Side-chain swaps in a minibinder against a NifU domain protein

A phenylalanine on a target helix was the landmark of this site, amid a strip of aliphatic side chains bordered by charged ones. The target was a bacterial NIF system FeS cluster assembly NifU N-terminal domain-containing protein, and the binder a 92-residue minibinder. Nothing was assayed: all structures and binding effects were computed predictions.

Target sequence: MDENDEVKRFQRELQEQILEDLRRTYSPAAIEHWQNPRNFRRLEDPDGHARVKGACGDTMEMFLKVRDDRIAECAFQTDGCGTTIICGSAATELAAGKSFLEALGAVSASEILRVLGGLPESGVHCAQLAAETLRRALADYQYHKQAPWGKKYRKP

Starting binder: GPMPISYKHMNPEEQRRFLRRARELLVKEGIRIAARVPGLTDEEAEAAVYRHVKRGIDELPDEELLDLLEDNPEAPAEARRRARRIAEEVAR

Predicted starting complex, target first:
């Protein structure tokens, strides 16, 4: 028996026990987003961008690529914990394919929480952060759509 | 493939549960190995081995436990060796 195989079995068993514990607190949808986060990356030369620091100290960035007045790609980065990653994943998934107005209406803290099946109270602020960051990225897109020569004045 | 649930992404309460589960699993593996030692045949000796294995794992600081779990591929093997030594001492 290879010792590396025993280590992998131990790690797998530990992962399964941790997932069982997390299922007592997190919905299946939330765990699925935790294990398979969507759009967790940077985008080059975004049409809309925002970086927001939440009250907890987590920072979230969002990047939009827009085509035919619809969000062709929406991506995020964060230095936050699992709930912040989960919320960024859900927010960007909800936003993808939508127009500006559709995304503003569809991507709220309450809608993020709904599609995730709720979060523990300590994680609710992460849904607020994700929704706020998306709203600011959409506003940034709208500003530069109206005044494309003004990209050099974009705030960090 | 799915991203593993990582200790660094857990809140403090979840981190405490992670460490507790890891210690419990290490104790279970240590006792399983100790049960193979010749001479460990009575219930009192088995209880003594359980207490010693559990004490050894519980006394590991959290940082050392995490290093053992994440960066040391020998972690389960070391737990097995420690459990065997303890059982051999008890069995005489």
């Amino acid at each position: 028996m290879d010792e590396n195989d025993e280590v992998k079995r131990f790690q797998r068993e530990l992962q399964e026990q941790i997932l069982e514990d997390l299922r007592r607190t997190y919905s299946p949808a939330a765990i699925e987003h935790w294990q398979n986060p969507r759009n967790f990356r940077r985008l080059e030369d975004p049409d809309g961008h925002a970086r927001v620091k939440g009250a907890c100290g987590d920072t979230m960035e969002m990047f939009l690529k827009v085509r035919d007045d619809r969000i062709a790609e929406c991506a995020f980065q964060t230095d936050g914990c699992g709930t912040t990653i989960i919320c960024g994943s859900a927010a960007t998934e909800l936003a993808a394919g939508k127009s500006f107005l559709e995304a503003l209406g569809a991507v709220s803290a309450s809608e993020i929480l709904r599609v995730l099946g709720g979060l523990p109270e300590s994680g609710v602020h992460c849904a607020q952060l994700a929704a706020e960051t998306l709203r600011r990225a959409l506003a940034d897109y709208q500003y530069h759509k109206q005044a494309p020569w003004g990209k050099k004045y974009r705030k960090p | 493939g799915p991203m593993p649930i990582s200790y660094k992404h857990m809140n403090p309460e979840e981190q405490r549960r992670f460490l507790r589960r890891a210690r419990e699993l290490l104790v279970k593996e240590g006792i399983r190995i100790a049960a193979r030692v010749p001479g460990l045949t009575d219930e009192e000796a088995e209880a003594a081995v359980y207490r010693h294995v559990k004490r050894g794992i519980d006394e590991l600081p959290d940082e050392e436990l995490l290093d053992l779990l994440e960066d040391n591929p020998e972690a389960p093997a070391e737990a097995r060796r420690r459990a065997r030594r303890i059982a051999e001492e008890v069995a005489r």

Below, target residues are labelled as such; all others belong to the binder.

1. Met10Leu and Leu69Val changed a loop methionine that grazed target Ile18 and a helix 3 leucine resting on target Phe10. Predicted binding rose, and both swaps were kept. Leu10 met target Leu22 and Trp34, while Val69 touched target Phe10 and Leu14. Broader hydrophobic contact probably helped, though neither swap was tested alone.

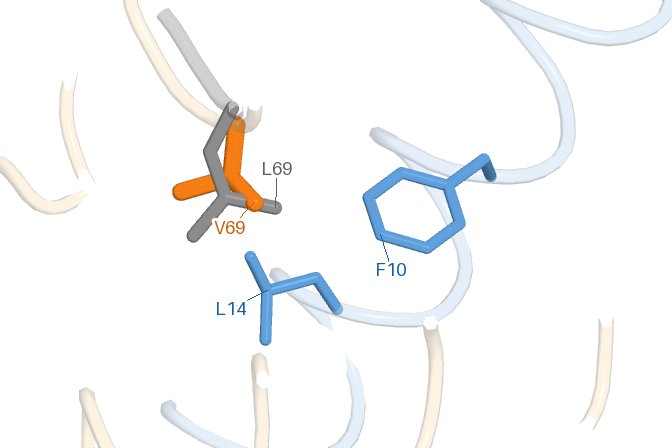
Leu69Val, with the old side chain gray, the new one orange, and target Phe10 and Leu14 blue. The close-ups each come from a single predicted structure, whose polar contacts are dashed; a bond that most other predictions lack is treated as absent in the text.

2. Phe18Leu and Ala22Met altered helix 1, where both old residues touched target Leu14 and Phe18 also covered target Ile18. This variant was predicted to fall far short of the running best. Met22 retained its contact, but Leu18 reached only target Ile18, and Arg21 lost its salt bridge to target Asp21. Either the missing ring or crowding by methionine could have been responsible.

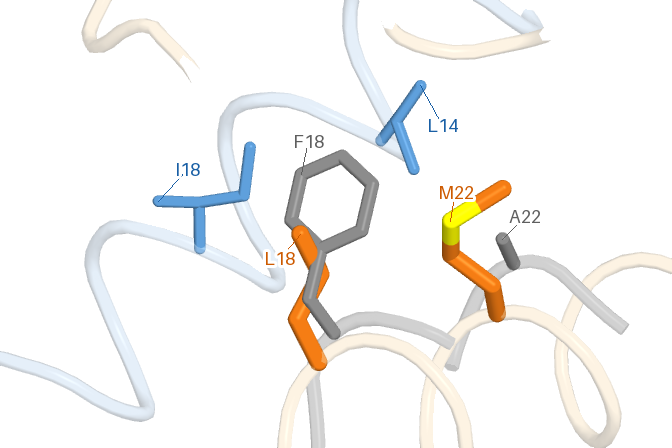
Phe18Leu and Ala22Met beside target Leu14 and Ile18.

3. Leu66Val and Ala83Met, in helices 3 and 4, replaced residues without lasting target contact. Computed affinity was gained, and both were carried forward. Neither new residue engaged the target, and Pro76 left target Phe10, so the contacts did not explain the gain.

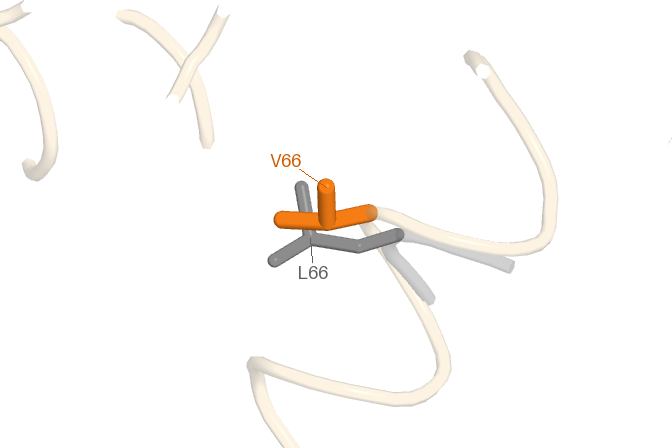
Leu66Val, with no target residue near enough to draw.

4. His9Leu replaced a loop residue that lay against target Ile85 and shared a backbone hydrogen bond with target Gly82. Modelled binding dropped. Leucine kept both contacts and added target Cys81, but Phe18 left target Leu14 and Arg21 left target Ile18. Losses elsewhere may have outweighed the local addition.

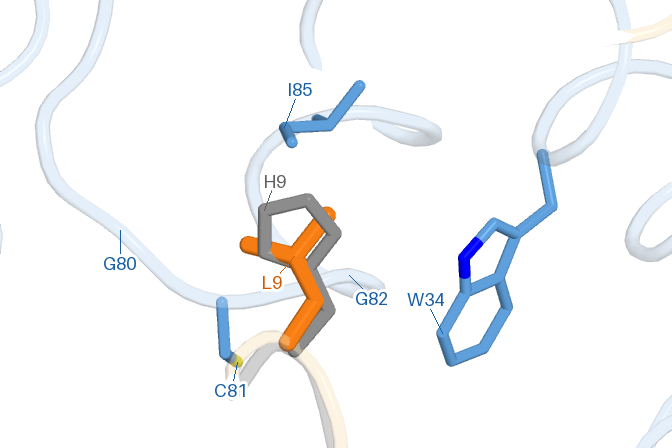
His9Leu near target Cys81, Gly82 and Ile85.

5. Phe18Val exchanged the ring spanning target Leu14 and Ile18 for a short, branched side chain. In predicted binding, this variant greatly underperformed the running best. Valine touched only target Ile18, suggesting that the position needed enough reach to cover both residues.

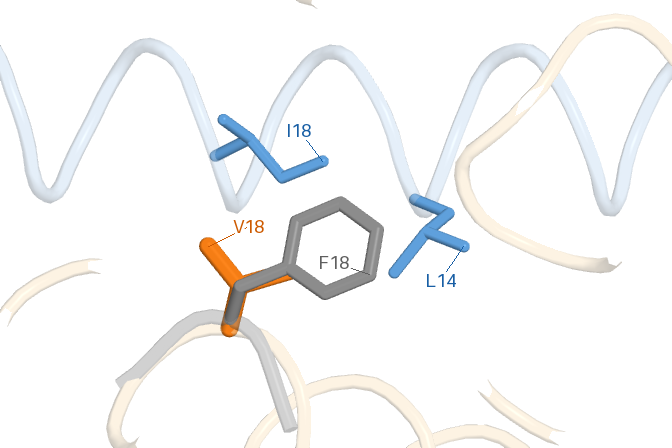
Phe18Val opposite target Leu14 and Ile18.

6. Gly1Arg changed the first residue, which had no persistent target partner, and Val69Leu replaced the valine on target Phe10 and Leu14. Much predicted affinity was lost. Arg1 merely brushed target Asn36 and Leu69 kept both partners, leaving the loss unexplained. Together with trial 1, this hinted at a preference for valine without isolating it.

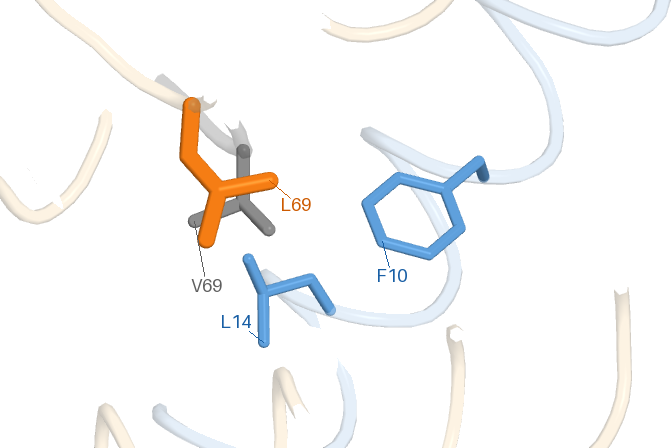
Val69Leu beside target Phe10 and Leu14.

7. Ile5Val came with Glu29Asp. Loop residue Ile5 nestled among target Ile18, Leu19, Leu22 and Trp34; Glu29, in helix 1, paired with target Arg9 near target Glu6 and Glu13. Computed binding dropped steeply. Val5 no longer reached target Leu19, while Asp29 lost the salt bridge and only skimmed target Phe10. Each side chain was one carbon smaller, and either change could have mattered.

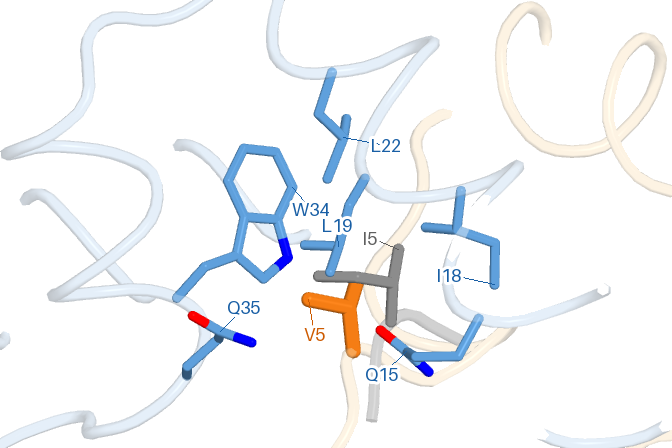
Ile5Val among target Ile18, Leu19, Leu22 and Trp34.

8. Phe18Tyr added a hydroxyl to the ring on target Leu14 and Ile18, and Asp58Leu changed a helix 2 residue outside the interface. The variant trailed the running best in modelled binding. Tyr18 kept both contacts and Leu58 made none, so the cause was unclear; burying a polar hydroxyl was one possible cost.

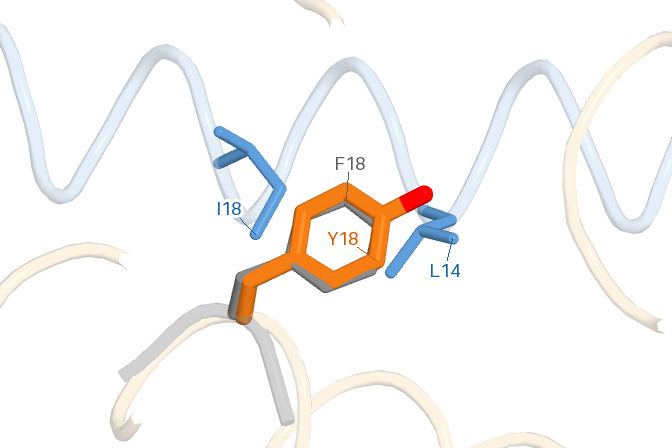
Phe18Tyr against target Leu14 and Ile18.

9. Leu25Ile and Glu29Pro changed the helix 1 leucine lying across target Phe10, Glu13 and Leu14, and the glutamate paired with target Arg9. Predicted affinity suffered a large loss. The binder could not be placed reliably, so its new contacts were unknown. Proline interrupts helical hydrogen bonding and isoleucine suits helices less than leucine does, so helix 1 may have been destabilized.

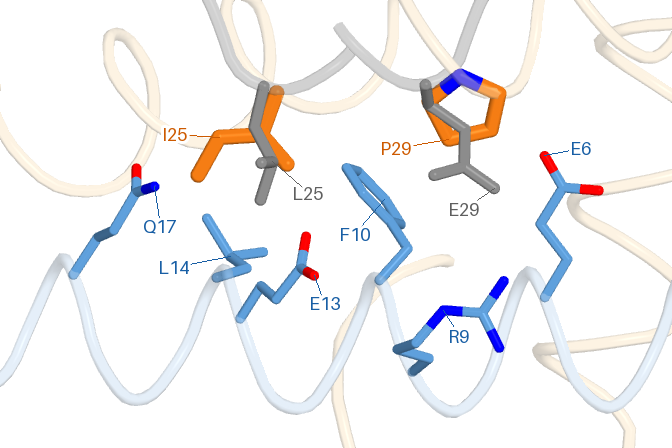
Leu25Ile and Glu29Pro with target Arg9, Phe10, Glu13 and Leu14.

10. Pro76Leu replaced a helix 4 proline touching target Val7. Predicted binding rose, and this became the running best. Leu76 kept that contact and also reached target Phe10, so the longer nonpolar side chain probably covered this end of the strip better.

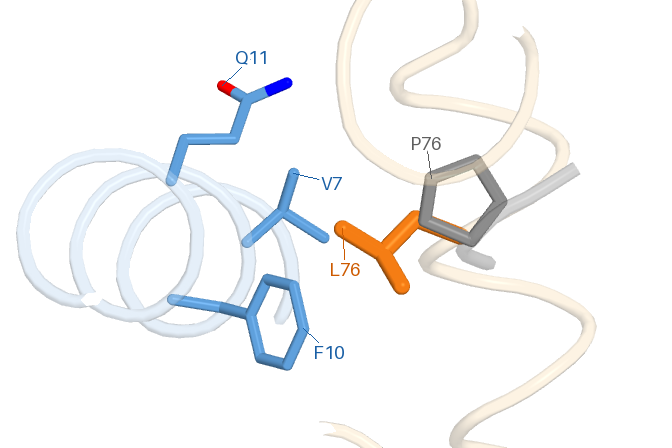
Pro76Leu near target Val7, Phe10 and Gln11.

11. Arg17Asn and Leu25Tyr altered helix 1, where Arg17 leaned on target Asp21 and Leu25 on target Phe10, Glu13 and Leu14. The variant roughly matched the running best in computed binding and was not kept. Asn17 hydrogen-bonded to target Asp21 and Tyr25 to target Gln17, but Phe18 and Ala22 left target Leu14. New polar bonds may have offset lost packing.

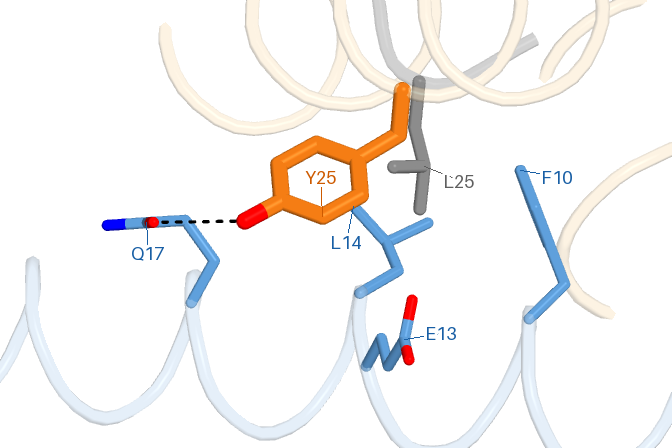
Leu25Tyr with target Phe10, Glu13, Leu14 and Gln17.

12. Pro4Tyr and Phe18Asp replaced a loop proline grazing target Gln15 and the ring over target Leu14 and Ile18. A great deal of modelled affinity was lost. Tyr4 found no stable partner, while Asp18 lost target Leu14 and sat near target Asp21. A carboxylate on a hydrophobic surface, beside another acid, was the likelier cause, though not isolated.

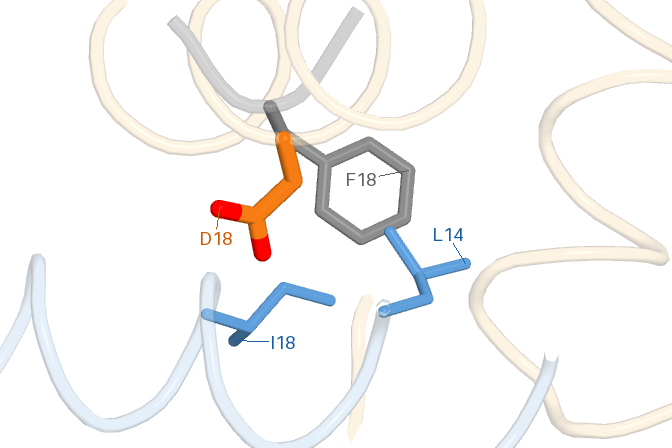
Phe18Asp facing target Leu14 and Ile18.

13. Met3Leu changed a loop residue on target Gln35 and Pro37, and Leu26Phe a helix 1 residue on target Phe10. Predicted binding stayed about level, and the running best stood. Leu3 preserved the backbone hydrogen bond with target Gln35 and the contact with target Pro37, while Phe26 still met target Phe10. Both positions seemed to tolerate another hydrophobic residue.

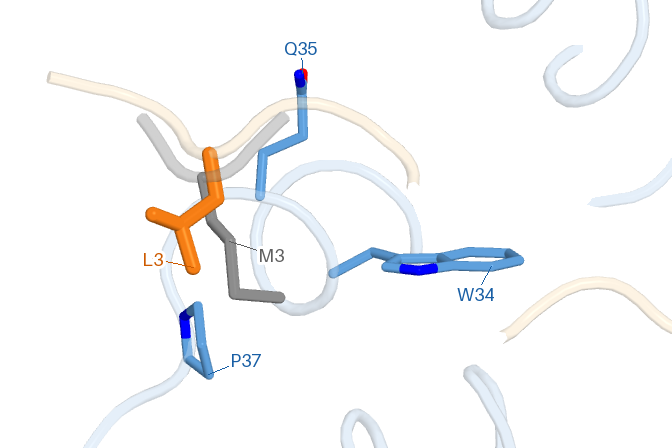
Met3Leu beside target Trp34, Gln35 and Pro37.

14. Glu14Arg accompanied Ala22Val in helix 1. Glu14 had touched target Leu22 and hydrogen-bonded to target Tyr26; Ala22 had touched target Leu14. The variant was predicted to bind far less well than the running best. Arg14 abandoned target Tyr26 for bonds to target Asp21 and Thr25, while Val22 kept its contact. The lost tyrosine bond or extra bulk at position 22 may have outweighed the new bonds.

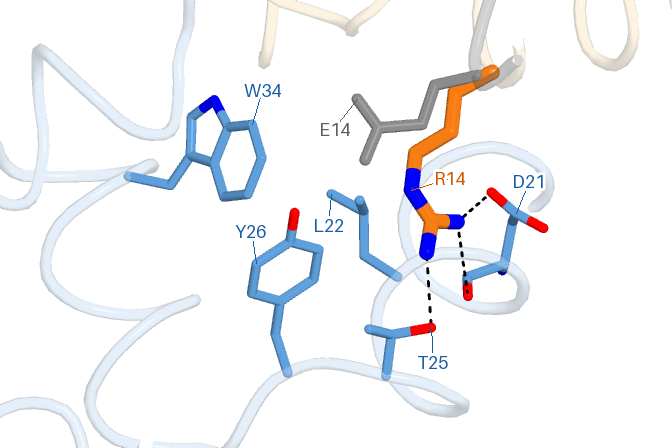
Glu14Arg near target Asp21, Leu22, Thr25 and Tyr26.

15. Arg21Glu reversed the charge of a helix 1 residue that lay on target Ile18 and formed a salt bridge with target Asp21, near target Arg24. Computed affinity fell sharply as a result. Glu21 touched only target Gln17. Arginine had probably served twice over, packing with its long stem and pairing with its charged tip.

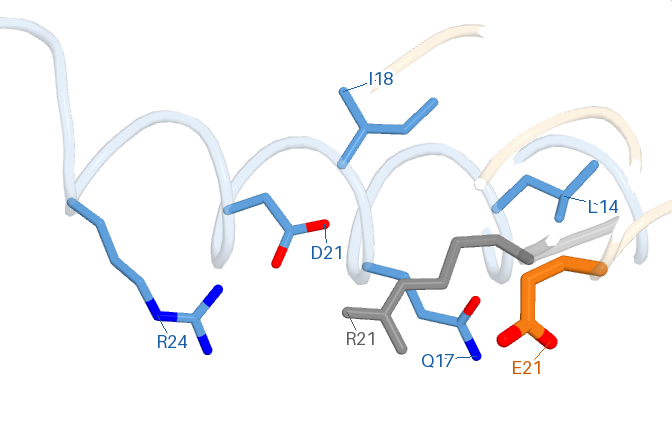
Arg21Glu with target Gln17, Ile18, Asp21 and Arg24.

16. Glu29Arg replaced a residue that now touched target Phe10 and paired with target Arg9, close to target Glu6. Modelled binding stayed about level, and the swap was left behind. Arg29 still touched target Phe10 but paired with target Glu13 instead. This mixed patch apparently offered a partner for either charge.

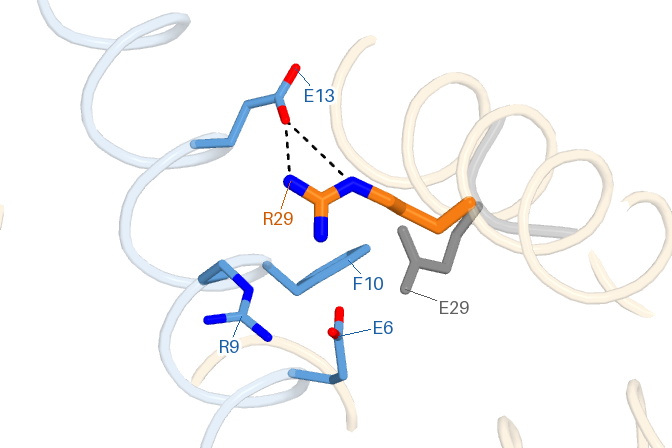
Glu29Arg among target Glu6, Arg9, Phe10 and Glu13.

17. Arg17Asp replaced the arginine leaning on target Asp21. The variant about equalled the running best in predicted binding and was not adopted. Asp17 sat near that like charge, while Leu10 regained target Leu22. Water may have screened the repulsion, or the added packing compensated.

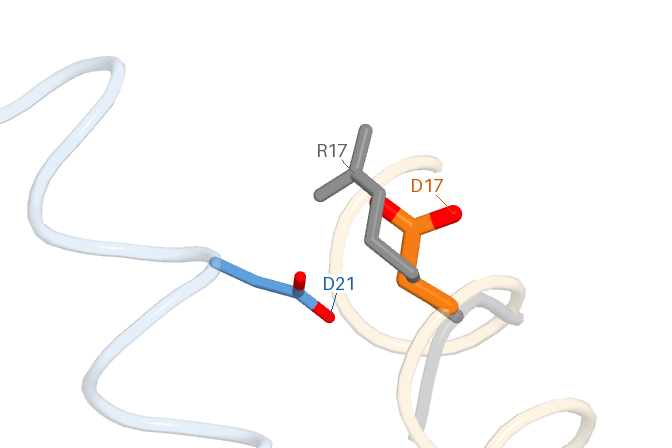
Arg17Asp beside target Asp21.

18. Met3Asn and His9Tyr changed loop residues whose backbones bonded to target Gln35 and Gly82, respectively. Little computed affinity was gained or lost, and neither swap was kept. Both bonds survived and Tyr9 still touched target Ile85, although Asn3 lost target Pro37. Backbone bonding probably explained some of this tolerance.

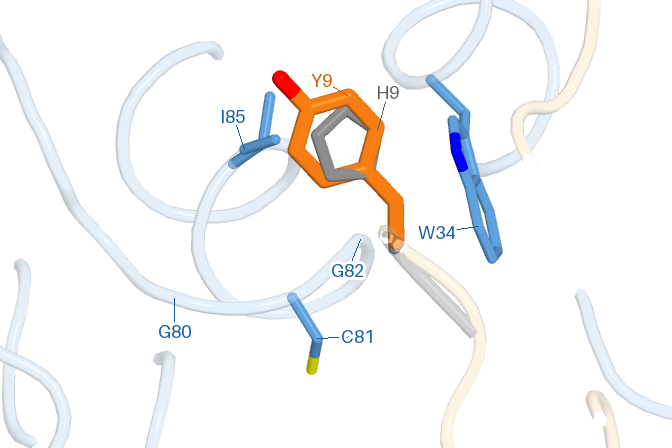
His9Tyr near target Cys81, Gly82 and Ile85.

The overall best came from trial 10 and carried Met10Leu, Leu66Val, Leu69Val, Pro76Leu and Ala83Met. It was predicted to bind far better than the start, with a confidently modelled interface.

Final binder: GPMPISYKHLNPEEQRRFLRRARELLVKEGIRIAARVPGLTDEEAEAAVYRHVKRGIDELPDEELVDLVEDNPEALAEARRRMRRIAEEVAR

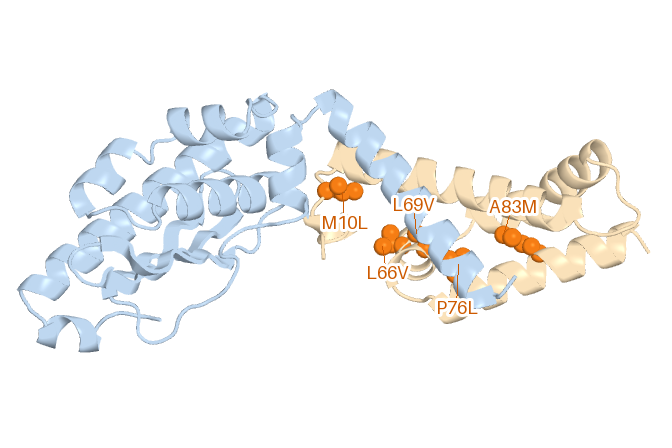
The final complex, with the target pale blue, the binder pale orange, and side chains differing from the start as orange spheres.

The predictions favored close hydrophobic coverage of target Val7, Phe10, Leu14 and Ile18. Phe18 was central, since every variant replacing it fared worse, and Leu76 improved the coverage on its own. Arg21 combined packing with a salt bridge to target Asp21. Ile5, Leu10, Glu14, a small Ala22, Leu25 and Val69 were also favored, as were Val66 and Met83 away from the interface, but only on the evidence of paired swaps.

The predictions left latitude at positions 3, 17 and 26, accepted a long side chain of either charge at 29, and preferred a ring to leucine at 9. They argued against shrinking position 18 or making position 21 acidic and, less directly, against polarity at 18, bulk at 22 and proline at 29.